# Antibody variants against a YolD-like protein

The target was a YolD-like family protein from Alkalicoccobacillus.

Target sequence: MSDYLRRENLLWEGSRMMLPEHKQAIRAQNEYEKRVNPPLLDEQELEELGIVAMESLSYSLPIHVEYWEDGYYKKLIAVVERVNEQSKQVSFREGPESIVTVEIQKLKSIERI

Starting antibody Fv, numbered sequentially along each chain: VH: QVQLQESGPGLVKPSETLSLTCTVSGFSVRLLAWHWVRQAPGKGLEWLGVIVGNIFTKYNTPFTSRLTISVDTSKNQFSLKLSSVTAADTAVYYCARVWNGSFDHWGQGTLVTVSS VL: EIVLTQSPDFQSVTPKEKVTITCRASQSVGKNLHWYQQKPDQSPKLLIKHASELQSGIPSRFSGSGSGTDFTLTINSLEAEDAATYYCQQSLNLLSTFGQGTKLEIK

Folding the sequences together gives this model.
């Protein structure tokens, strides 16, 4: 038992199980054929995502973010401005007046630039 | 409103482990990067290490074999353990927070003496 | 590793004079250089962030300049309360490093 902290990243854990009915709903329409499922991250992927986010928050480092929204993945380059532990949301600042807030369970990746 | 305070024994015997705790109030220890810095009497500041995301640690090279930094999120604390201490480890130990690249909050510091 | 070298190590100064302290980095840190003041028996206090940005609550007689490898902290009219040790620190990455310190004393 060498690294108790690796098991304590509760901030980045969430209900990331597959959306149960998602596939059936999409099949009926052309727009649904373009939709994809939300991300499914294992514990290690969530831990790494959290580390990179905290580095960005603490040091104002720009990062690459990919997240799911309404059936599609979106990408942005930003700095983490805030993490709300109660709502489990991360706010990313792209510029002086551009902030994107994403639920942690919808994050696909956060990567260092 | 954010406050950091170090606690732990002020006297440690040589070869034993120095153990300190930083209690954080007014801000979640789960956020940002948390550091330990020390200062031997009459000497400059020496960075020891950092913990990020409750799990990721980086240590200053001379301490990589002896230093452990950890977090207790239930108590909003982070801790330092420095093993196999000698008189050279006598110093004031500070915990500190980095925001936007700079150390914006420091604890008051606690003197730890390693008696020979 | 990035080494920060301050100059001078020690300076005895007269009140009201202008004081200049330098910090040289072993490689470029851009504007990621910060200055701290530490009075005897106290914790360090942030003075200047990002080379030249005055921290809130710090008197305007303090200023910073520089970029890359060469940085300067200036006290334009020294006051007795400015007797302290001053440190630079770089934040290019998680491996924070400090300069060795510059001690100012009042003549």
């Amino acid at each position: 038992m060498s690294d108790y902290l690796r098991r304590e990243n509760l901030l980045w854990e969430g209900s990331r199980m597959m959306l149960p009915e998602h596939k059936q709903a999409i099949r009926a329409q052309n727009e649904y054929e373009k939709r994809v499922n939300p991300p499914l991250l294992d514990e290690q992927e969530l831990e790494e995502l959290g580390i990179v986010a905290m580095e960005s928050l603490s040091y104002s480092l720009p990062i690459h973010v990919e997240y799911w929204e309404d059936g599609y993945y979106k990408k942005l380059i930003a700095v983490v401005e805030r993490v709300n532990e109660q709502s489990k949301q991360v706010s990313f600042r792209e510029g002086p007046e551009s902030i994107v807030t994403v639920e942690i369970q919808k994050l696909k990746s956060i990567e260092r630039i | 409103q954010v406050q950091l305070q170090e606690s732990g024994p002020g006297l440690v015997k040589p070869s034993e482990t120095l153990s300190l705790t930083c209690t954080v109030s007014g801000f979640s220890v789960r956020l940002l990067a948390w550091h330990w810095v020390r200062q031997a009497p009459g000497k400059g500041l020496e960075w020891l290490g950092v913990i990020v995301g409750n799990i990721f640690t980086k240590y200053n090279t001379p301490f990589t074999s002896r230093l452990t930094i950890s977090v207790d999120t239930s108590k909003n604390q982070f801790s330092l353990k420095l093993s196999s201490v000698t008189a050279a480890d006598t110093a004031v130990y500070y915990c500190a927070r980095v925001w936007n690249g700079s150390f914006d909050h420091w604890g008051q510091g606690t003197l730890v003496t390693v008696s020979s | 590793e990035i080494v920060l070298t301050q100059s001078p190590d020690f300076q005895s100064v007269t009140p009201k004079e202008k004081v200049t302290i330098t910090c040289r980095a072993s490689q470029s840190v851009g504007k990621n250089l910060h200055w701290y003041q530490q009075k005897p028996d106290q914790s360090p206090k942030l003075l200047i962030k990002h080379a030249s940005e005055l921290q809130s609550g710090i008197p305007s007689r303090f200023s910073g300049s520089g970029s890359g490898t060469d940085f300067t902290l200036t006290i334009n009219s020294l006051e007795a309360e400015d007797a302290a040790t001053y440190y630079c620190q770089q934040s290019l990455n998680l491996l924070s490093t400090f300069g060795q310190g510059t001690k100012l004393e009042i003549k």

The structures and binding effects described here, however plausible, were computed and not measured.

## The VH loops along the target helix

The first variant combined VH R30N + VH N54E. VH R30 had grazed target M54 and E85, while VH N54 had no steady partner. The calculation strongly disfavored the pair and found no reliable bound arrangement. A new carboxylate may have been unwelcome at a site containing target E47, E55 and E85, especially with a positive charge removed at the same time.

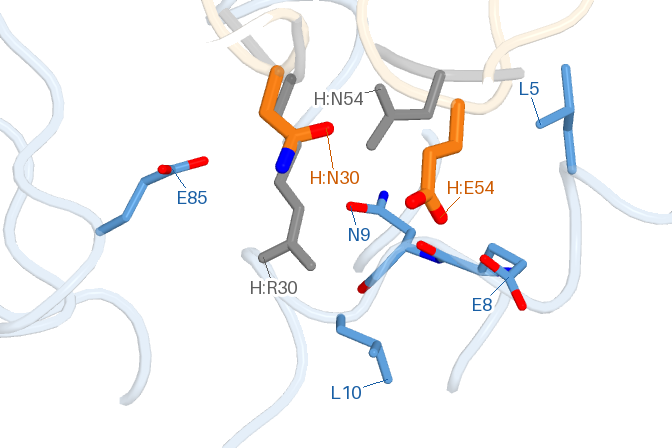
VH R30N + VH N54E overlaid on the earlier pose near target L10 and E85, with old side chains gray, new ones orange and target residues blue. Here and below, any dashes link polar atoms that lie close in one sampled model; some don't hold up in repeat predictions, and the text doesn't count them.

In VH I55P + VH V98M, the replaced isoleucine had rested on target I51, and the valine had lain against target Y59 while its backbone hydrogen-bonded to target S58. Binding was predicted to diminish sharply, and no dependable complex emerged. Proline could have distorted CDR-H2, or the longer methionine could have crowded the tyrosine.

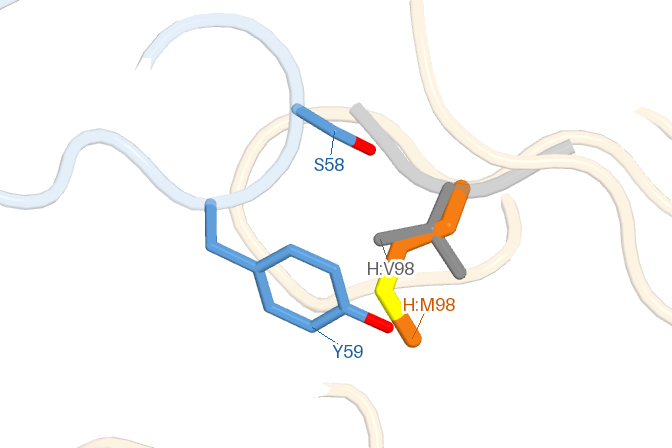
VH V98M overlaid on the earlier pose, beside target S58 and Y59.

VH R30N + VH W99Y changed the arginine that grazed target M54 and E85 and a tryptophan that brushed target S58. By the model, this variant was more likely to bind, and it replaced the start as the running best. VH N30 hydrogen-bonded to target E85 and VH Y99 lightly touched target L57, S58 and E81, although VH I55 loosened from target I51. The short amide plausibly supplied a better-placed donor than the flexible arginine, but the tyrosine may also have contributed. The result cast suspicion on VH N54E in the first variant.

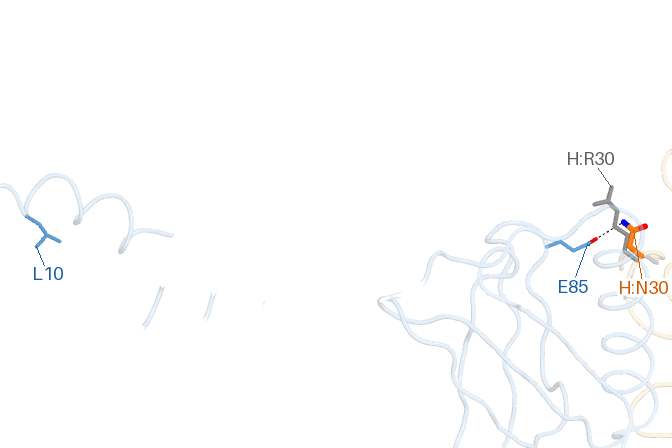
VH R30N with target L10 and E85.

Next, VH N30K + VH V52A replaced that asparagine, bonded to target E85, and a valine seated against target I51 and M54. The model judged binding much less likely and could not place the antibody with confidence. Alanine probably left the hydrophobic face of the helix poorly covered, and lysine, despite its complementary charge, may not have reproduced the amide's geometry.

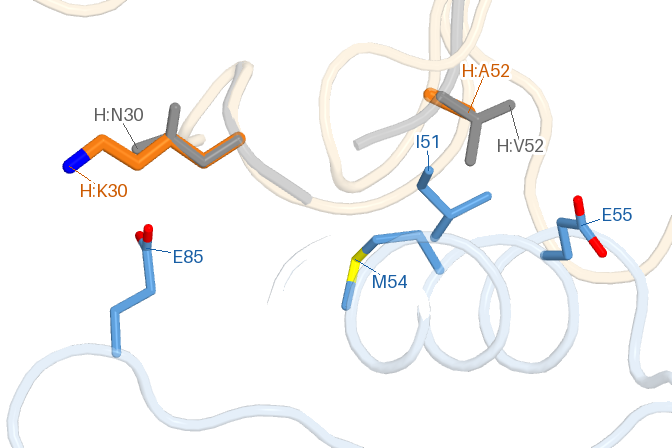
VH N30K + VH V52A on the earlier pose, with target I51, M54, E55 and E85.

VH I55V + VH V98S shortened an isoleucine that now only skimmed target E47 and I51, and exchanged the valine that met target S58 and Y59. This combination was heavily disfavored by the calculation, with no convincing complex. Serine could in principle keep the backbone hydrogen bond, so lost nonpolar contact with target Y59 was a plausible cause.

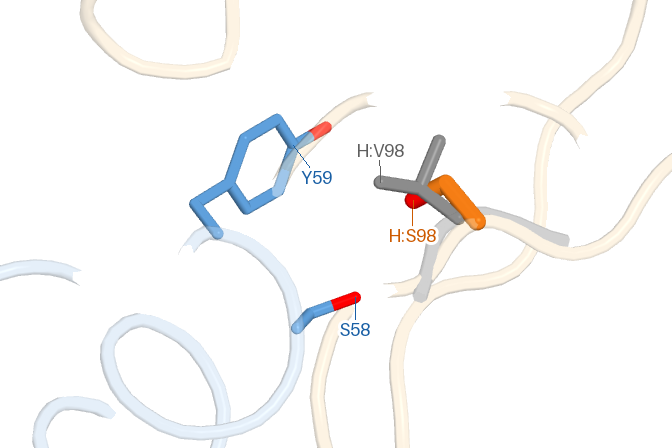
VH V98S superimposed on the earlier pose, near target S58 and Y59.

In VH H35M + VH G101H, both original residues had made hydrogen bonds, the histidine to target Y59 and the glycine, backbone to backbone, to target S58. A large loss of binding was predicted, and the antibody's position became uncertain. Methionine lacked the histidine's polar ring, while a bulky side chain at VH 101 may have held the main chains apart.

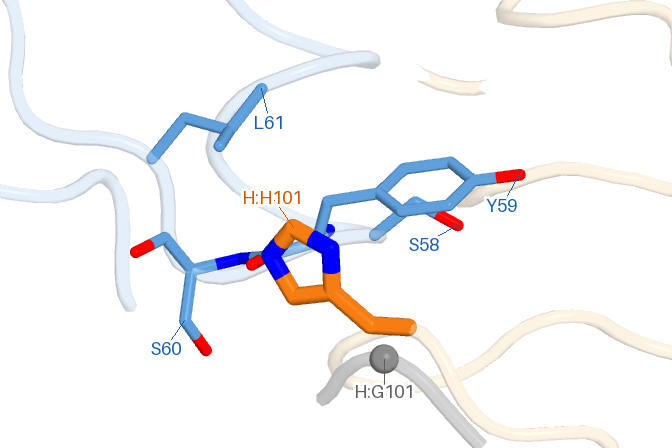
VH G101H on the earlier pose, with target S58, Y59, S60 and L61.

VH V52L + VH V98S altered the valine on target I51 and M54 together with the valine at target S58 and Y59. The variant was far less likely to bind, by the model, and had no trustworthy pose. The recurrence of VH V98S pointed toward the serine, although leucine might also have fitted poorly against the helix.

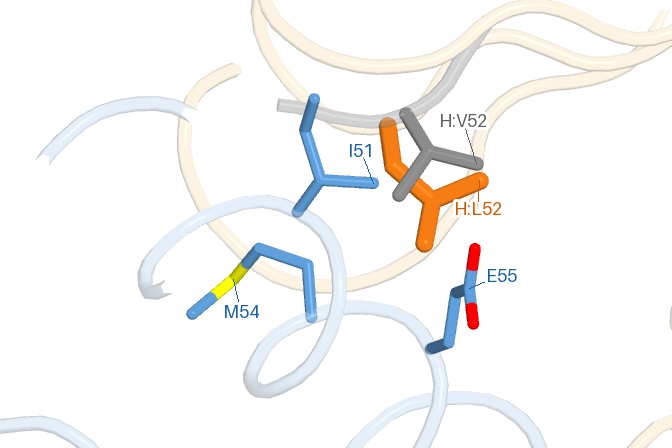
VH V52L overlaid on the earlier pose, facing target I51, M54 and E55.

## CDR-H2 and the surroundings of target Y59

VH I55V + VL S91G involved both chains: the isoleucine had skimmed target E47 and I51, and the serine had sat against target Y59. The calculation favored this variant, which became the running best. VH V55 packed against target E47 and I51, whereas VL G91 kept only a faint contact with the tyrosine. Smaller residues may have let the helix settle more comfortably, though neither edit was tested alone. That valine was accommodated here further implicated VH V98S in their earlier pairing.

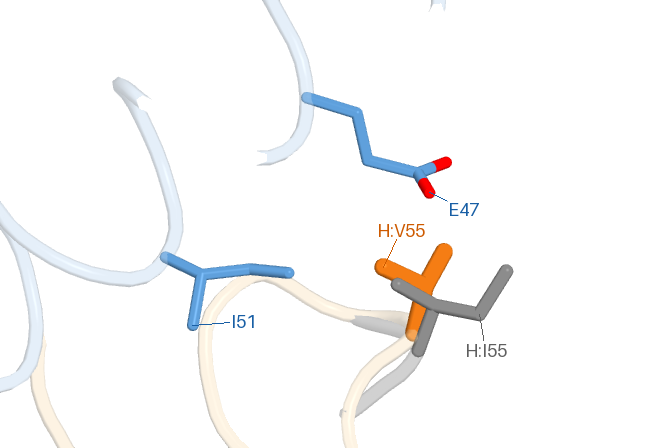
VH I55V beside target E47 and I51.

With VH L31R + VH V52R, arginines replaced a leucine lying on target M54, V83 and E85 and a valine lying on target M54 and E55. Predicted binding fell steeply, and no reliable complex was obtained. Although acidic residues were close by, long charged side chains were probably poor substitutes for compact hydrophobic ones around the target methionine.

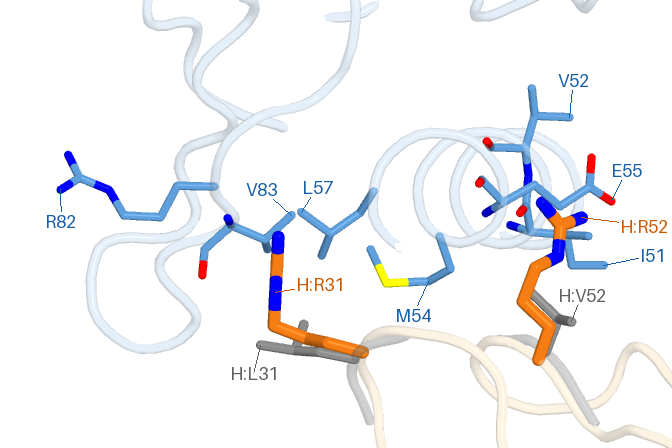
VH L31R + VH V52R on the earlier pose, with target residues including M54, E55, L57 and V83.

VH V50T + VH Y99D changed residues with only light contacts, the valine to target Y59 and the tyrosine to target L57 and S58. The pair was strongly disfavored by the calculation, leaving the binding mode unresolved. Such marginal contacts did not explain so large an effect; added negative charge near an acidic site, or disturbed packing within the antibody, were possibilities.

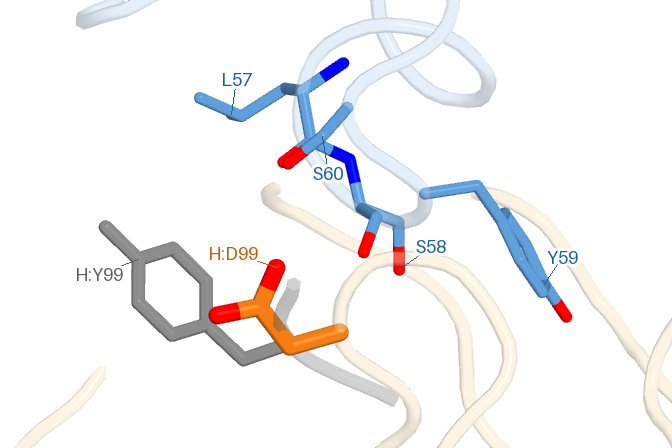
VH Y99D superimposed on the earlier pose, near target L57, S58, Y59 and S60.

The single edit VH F56G removed an aromatic ring that had leaned on target I51. It was predicted to boost binding and was carried into the running best. Glycine retained only a glancing contact with that isoleucine, so the gain was not explained by direct packing. The ring may have hindered the seating of CDR-H2, or glycine may have allowed a more suitable backbone conformation.

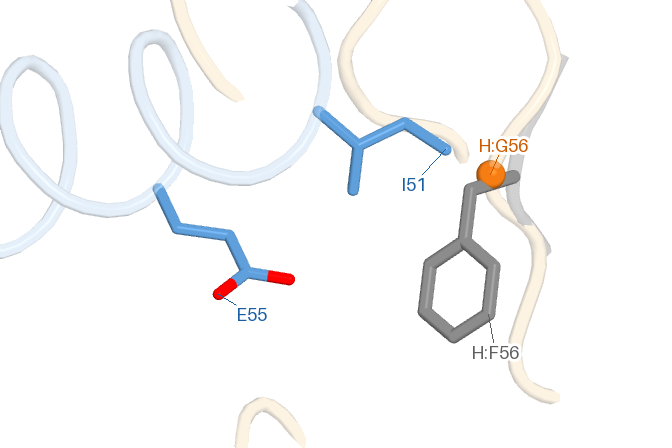
VH F56G with target I51 and E55.

## CDR-H1 and its neighboring loops

VH S28L + VH L32P replaced a serine hydrogen-bonded to target E85 and a leucine resting on target L57 and S58. By the model, binding became much less likely, with no well-defined arrangement. Leucine could not supply the serine's hydroxyl, and proline may have bent the backbone next to VH A33, itself bonded to target S58.

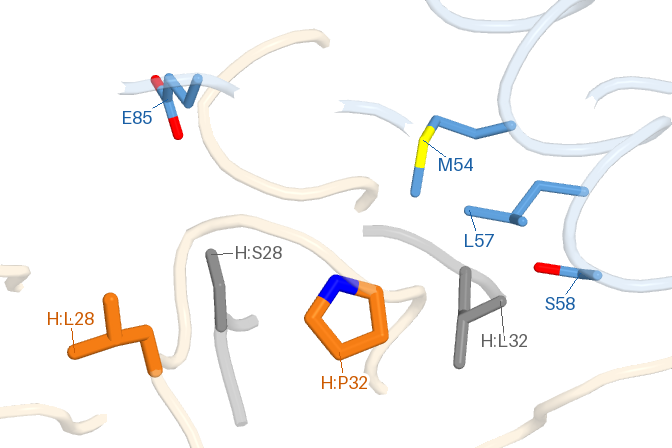
VH S28L + VH L32P with target M54, L57, S58 and E85.

In VH H35G + VH G53K, the histidine had bonded to target Y59, and the glycine had lain just within reach of target G50, I51 and M54. The edits were predicted to diminish binding greatly, and the antibody could not be reliably positioned. As with methionine at VH 35, the tyrosine's polar partner was removed, while lysine may have found too little room against the helix.

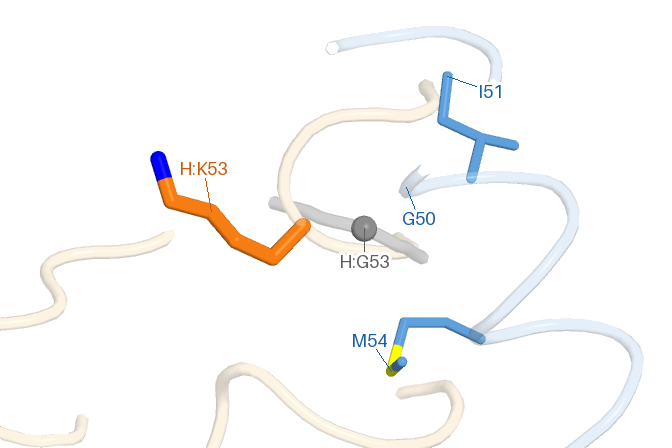
VH G53K overlaid on the earlier pose, facing target G50, I51 and M54.

VH L31Y + VH V50W put aromatic rings in place of the leucine on target M54, V83 and E85 and the valine that brushed target Y59. The calculation disfavored them by a wide margin and yielded no credible complex. Crowding was a reasonable inference at either position, but the two effects could not be separated.

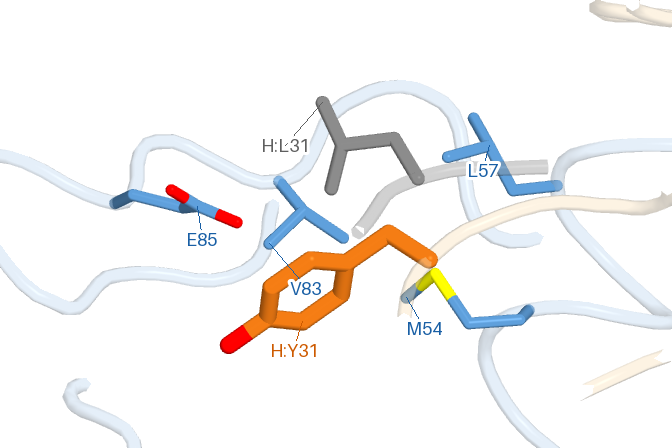
VH L31Y among target M54, L57, V83 and E85.

VH S28I + VH G101A exchanged the serine bonded to target E85 and the glycine whose backbone bonded to that of target S58. This variant was far less likely to bind, according to the model. VH I28 lay against target E85 without a hydrogen bond, VH A101 kept the backbone bond and added contact with target Y59, and VH V98 gained packing on target S58. However, the hydrogen bonds from VH N30 to target E85 and from VH N100 to target S60 disappeared. Extra nonpolar contact apparently did not compensate for the weakened polar network.

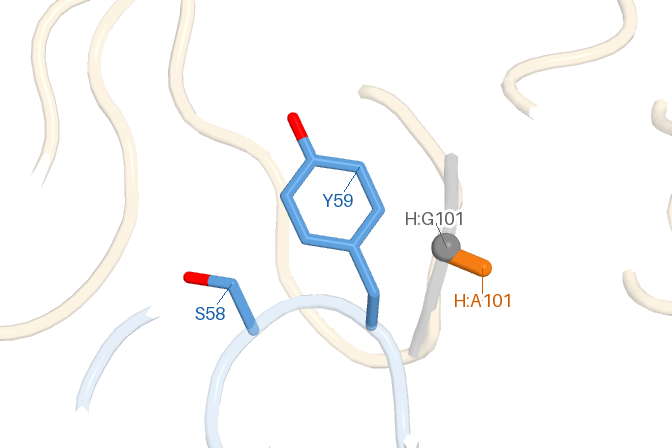
VH G101A beside target S58 and Y59.

## CDR-L3 and CDR-H2 around target E55

VL L94Y enlarged a leucine that had nestled against target E55 and Y59. The edit was predicted to diminish binding. The tyrosine preserved both contacts, hydrogen-bonded to target E55 and reached target L61, so the contacts alone did not account for the decline. Strain from fitting the ring, or the cost of withdrawing polar groups from water, might have outweighed the additions.

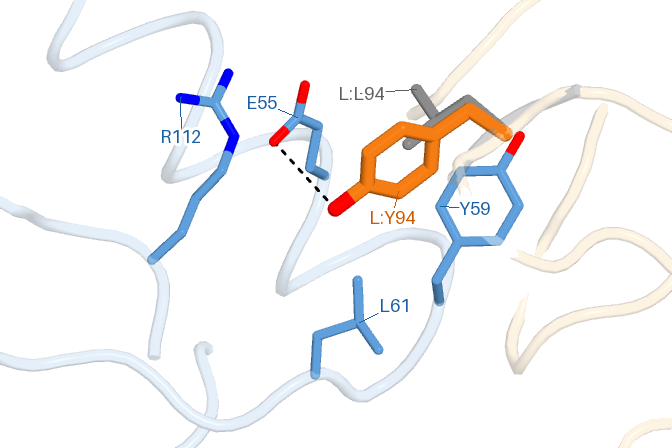
VL L94Y with target E55, Y59, L61 and R112.

VH G56W placed an indole where glycine had only grazed target I51. The calculation strongly disfavored it, and no dependable pose remained. With glycine ranked above phenylalanine and tryptophan faring so poorly, the simplest reading was that bulk at this position interfered with the approach to the helix.

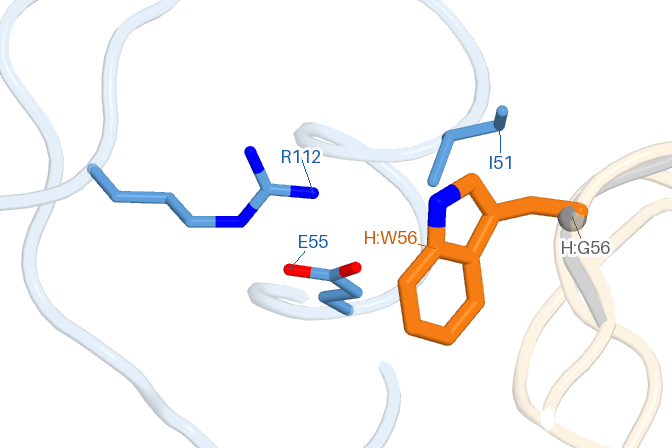
VH G56W on the earlier pose, near target I51, E55 and R112.

VH G53L + VL L94Q replaced the glycine close to target G50, I51 and M54 and the leucine against target E55 and Y59. The model rated binding much less likely and did not settle on a complex. Leucine at VH 53, like lysine before it, may have collided with the helix, while glutamine would have offered the target tyrosine a less hydrophobic neighbor.

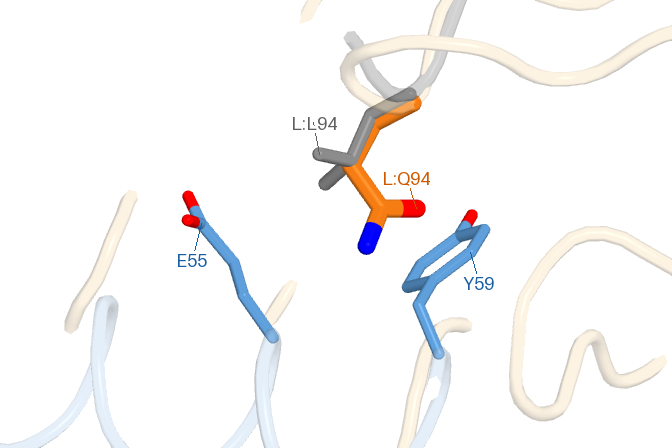
VL L94Q overlaid on the earlier pose, beside target E55 and Y59.

## The interface as a whole

The best design of the series carried VH R30N + VH I55V + VH F56G + VH W99Y + VL S91G. By the model, it was far more likely to bind than the start, and its interface was predicted with confidence.

Its sequence was: VH: QVQLQESGPGLVKPSETLSLTCTVSGFSVNLLAWHWVRQAPGKGLEWLGVIVGNVGTKYNTPFTSRLTISVDTSKNQFSLKLSSVTAADTAVYYCARVYNGSFDHWGQGTLVTVSS VL: EIVLTQSPDFQSVTPKEKVTITCRASQSVGKNLHWYQQKPDQSPKLLIKHASELQSGIPSRFSGSGSGTDFTLTINSLEAEDAATYYCQQGLNLLSTFGQGTKLEIK

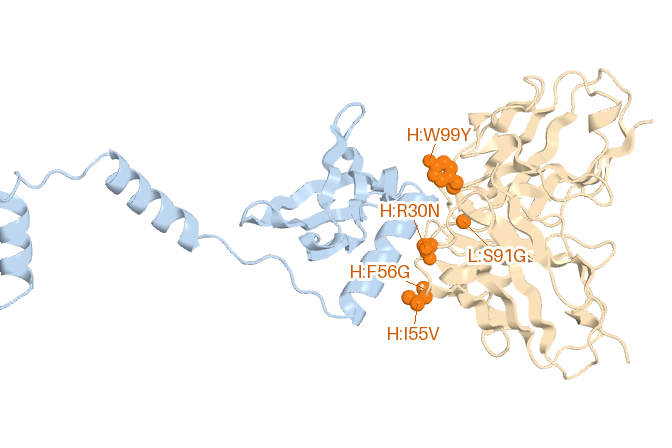
The whole final complex, with the target pale blue, the antibody pale orange and side chains differing from the start as orange spheres.

The predictions favored a binder that held the end of the target helix through hydrogen bonds. Target S58 was engaged by the backbones of VH A33, VH V98 and VH G101, as well as that of VH N100, which also bonded to target S60. Target Y59 had a polar partner in VH H35 and aliphatic neighbors in VH A33, VH V98 and VL L94. At target E85, the preferred partners were short, neutral donors, VH S28 and VH N30.

Along the helix, the calculations favored modest hydrophobic side chains: VH L31 and VH V52 around target M54, VH L32 on target L57, and VH V55 on target E47 and I51. Single edits supported glycine over aromatic residues at VH 56, and leucine over tyrosine at VL 94. Paired edits argued, less directly, for keeping glycine at VH 53 and VH 101 and a small residue at VL 91. They also suggested avoiding proline in the contacting loops, new acidic residues, polar or charged replacements for the hydrophobic contacts, and added packing at the expense of existing hydrogen bonds.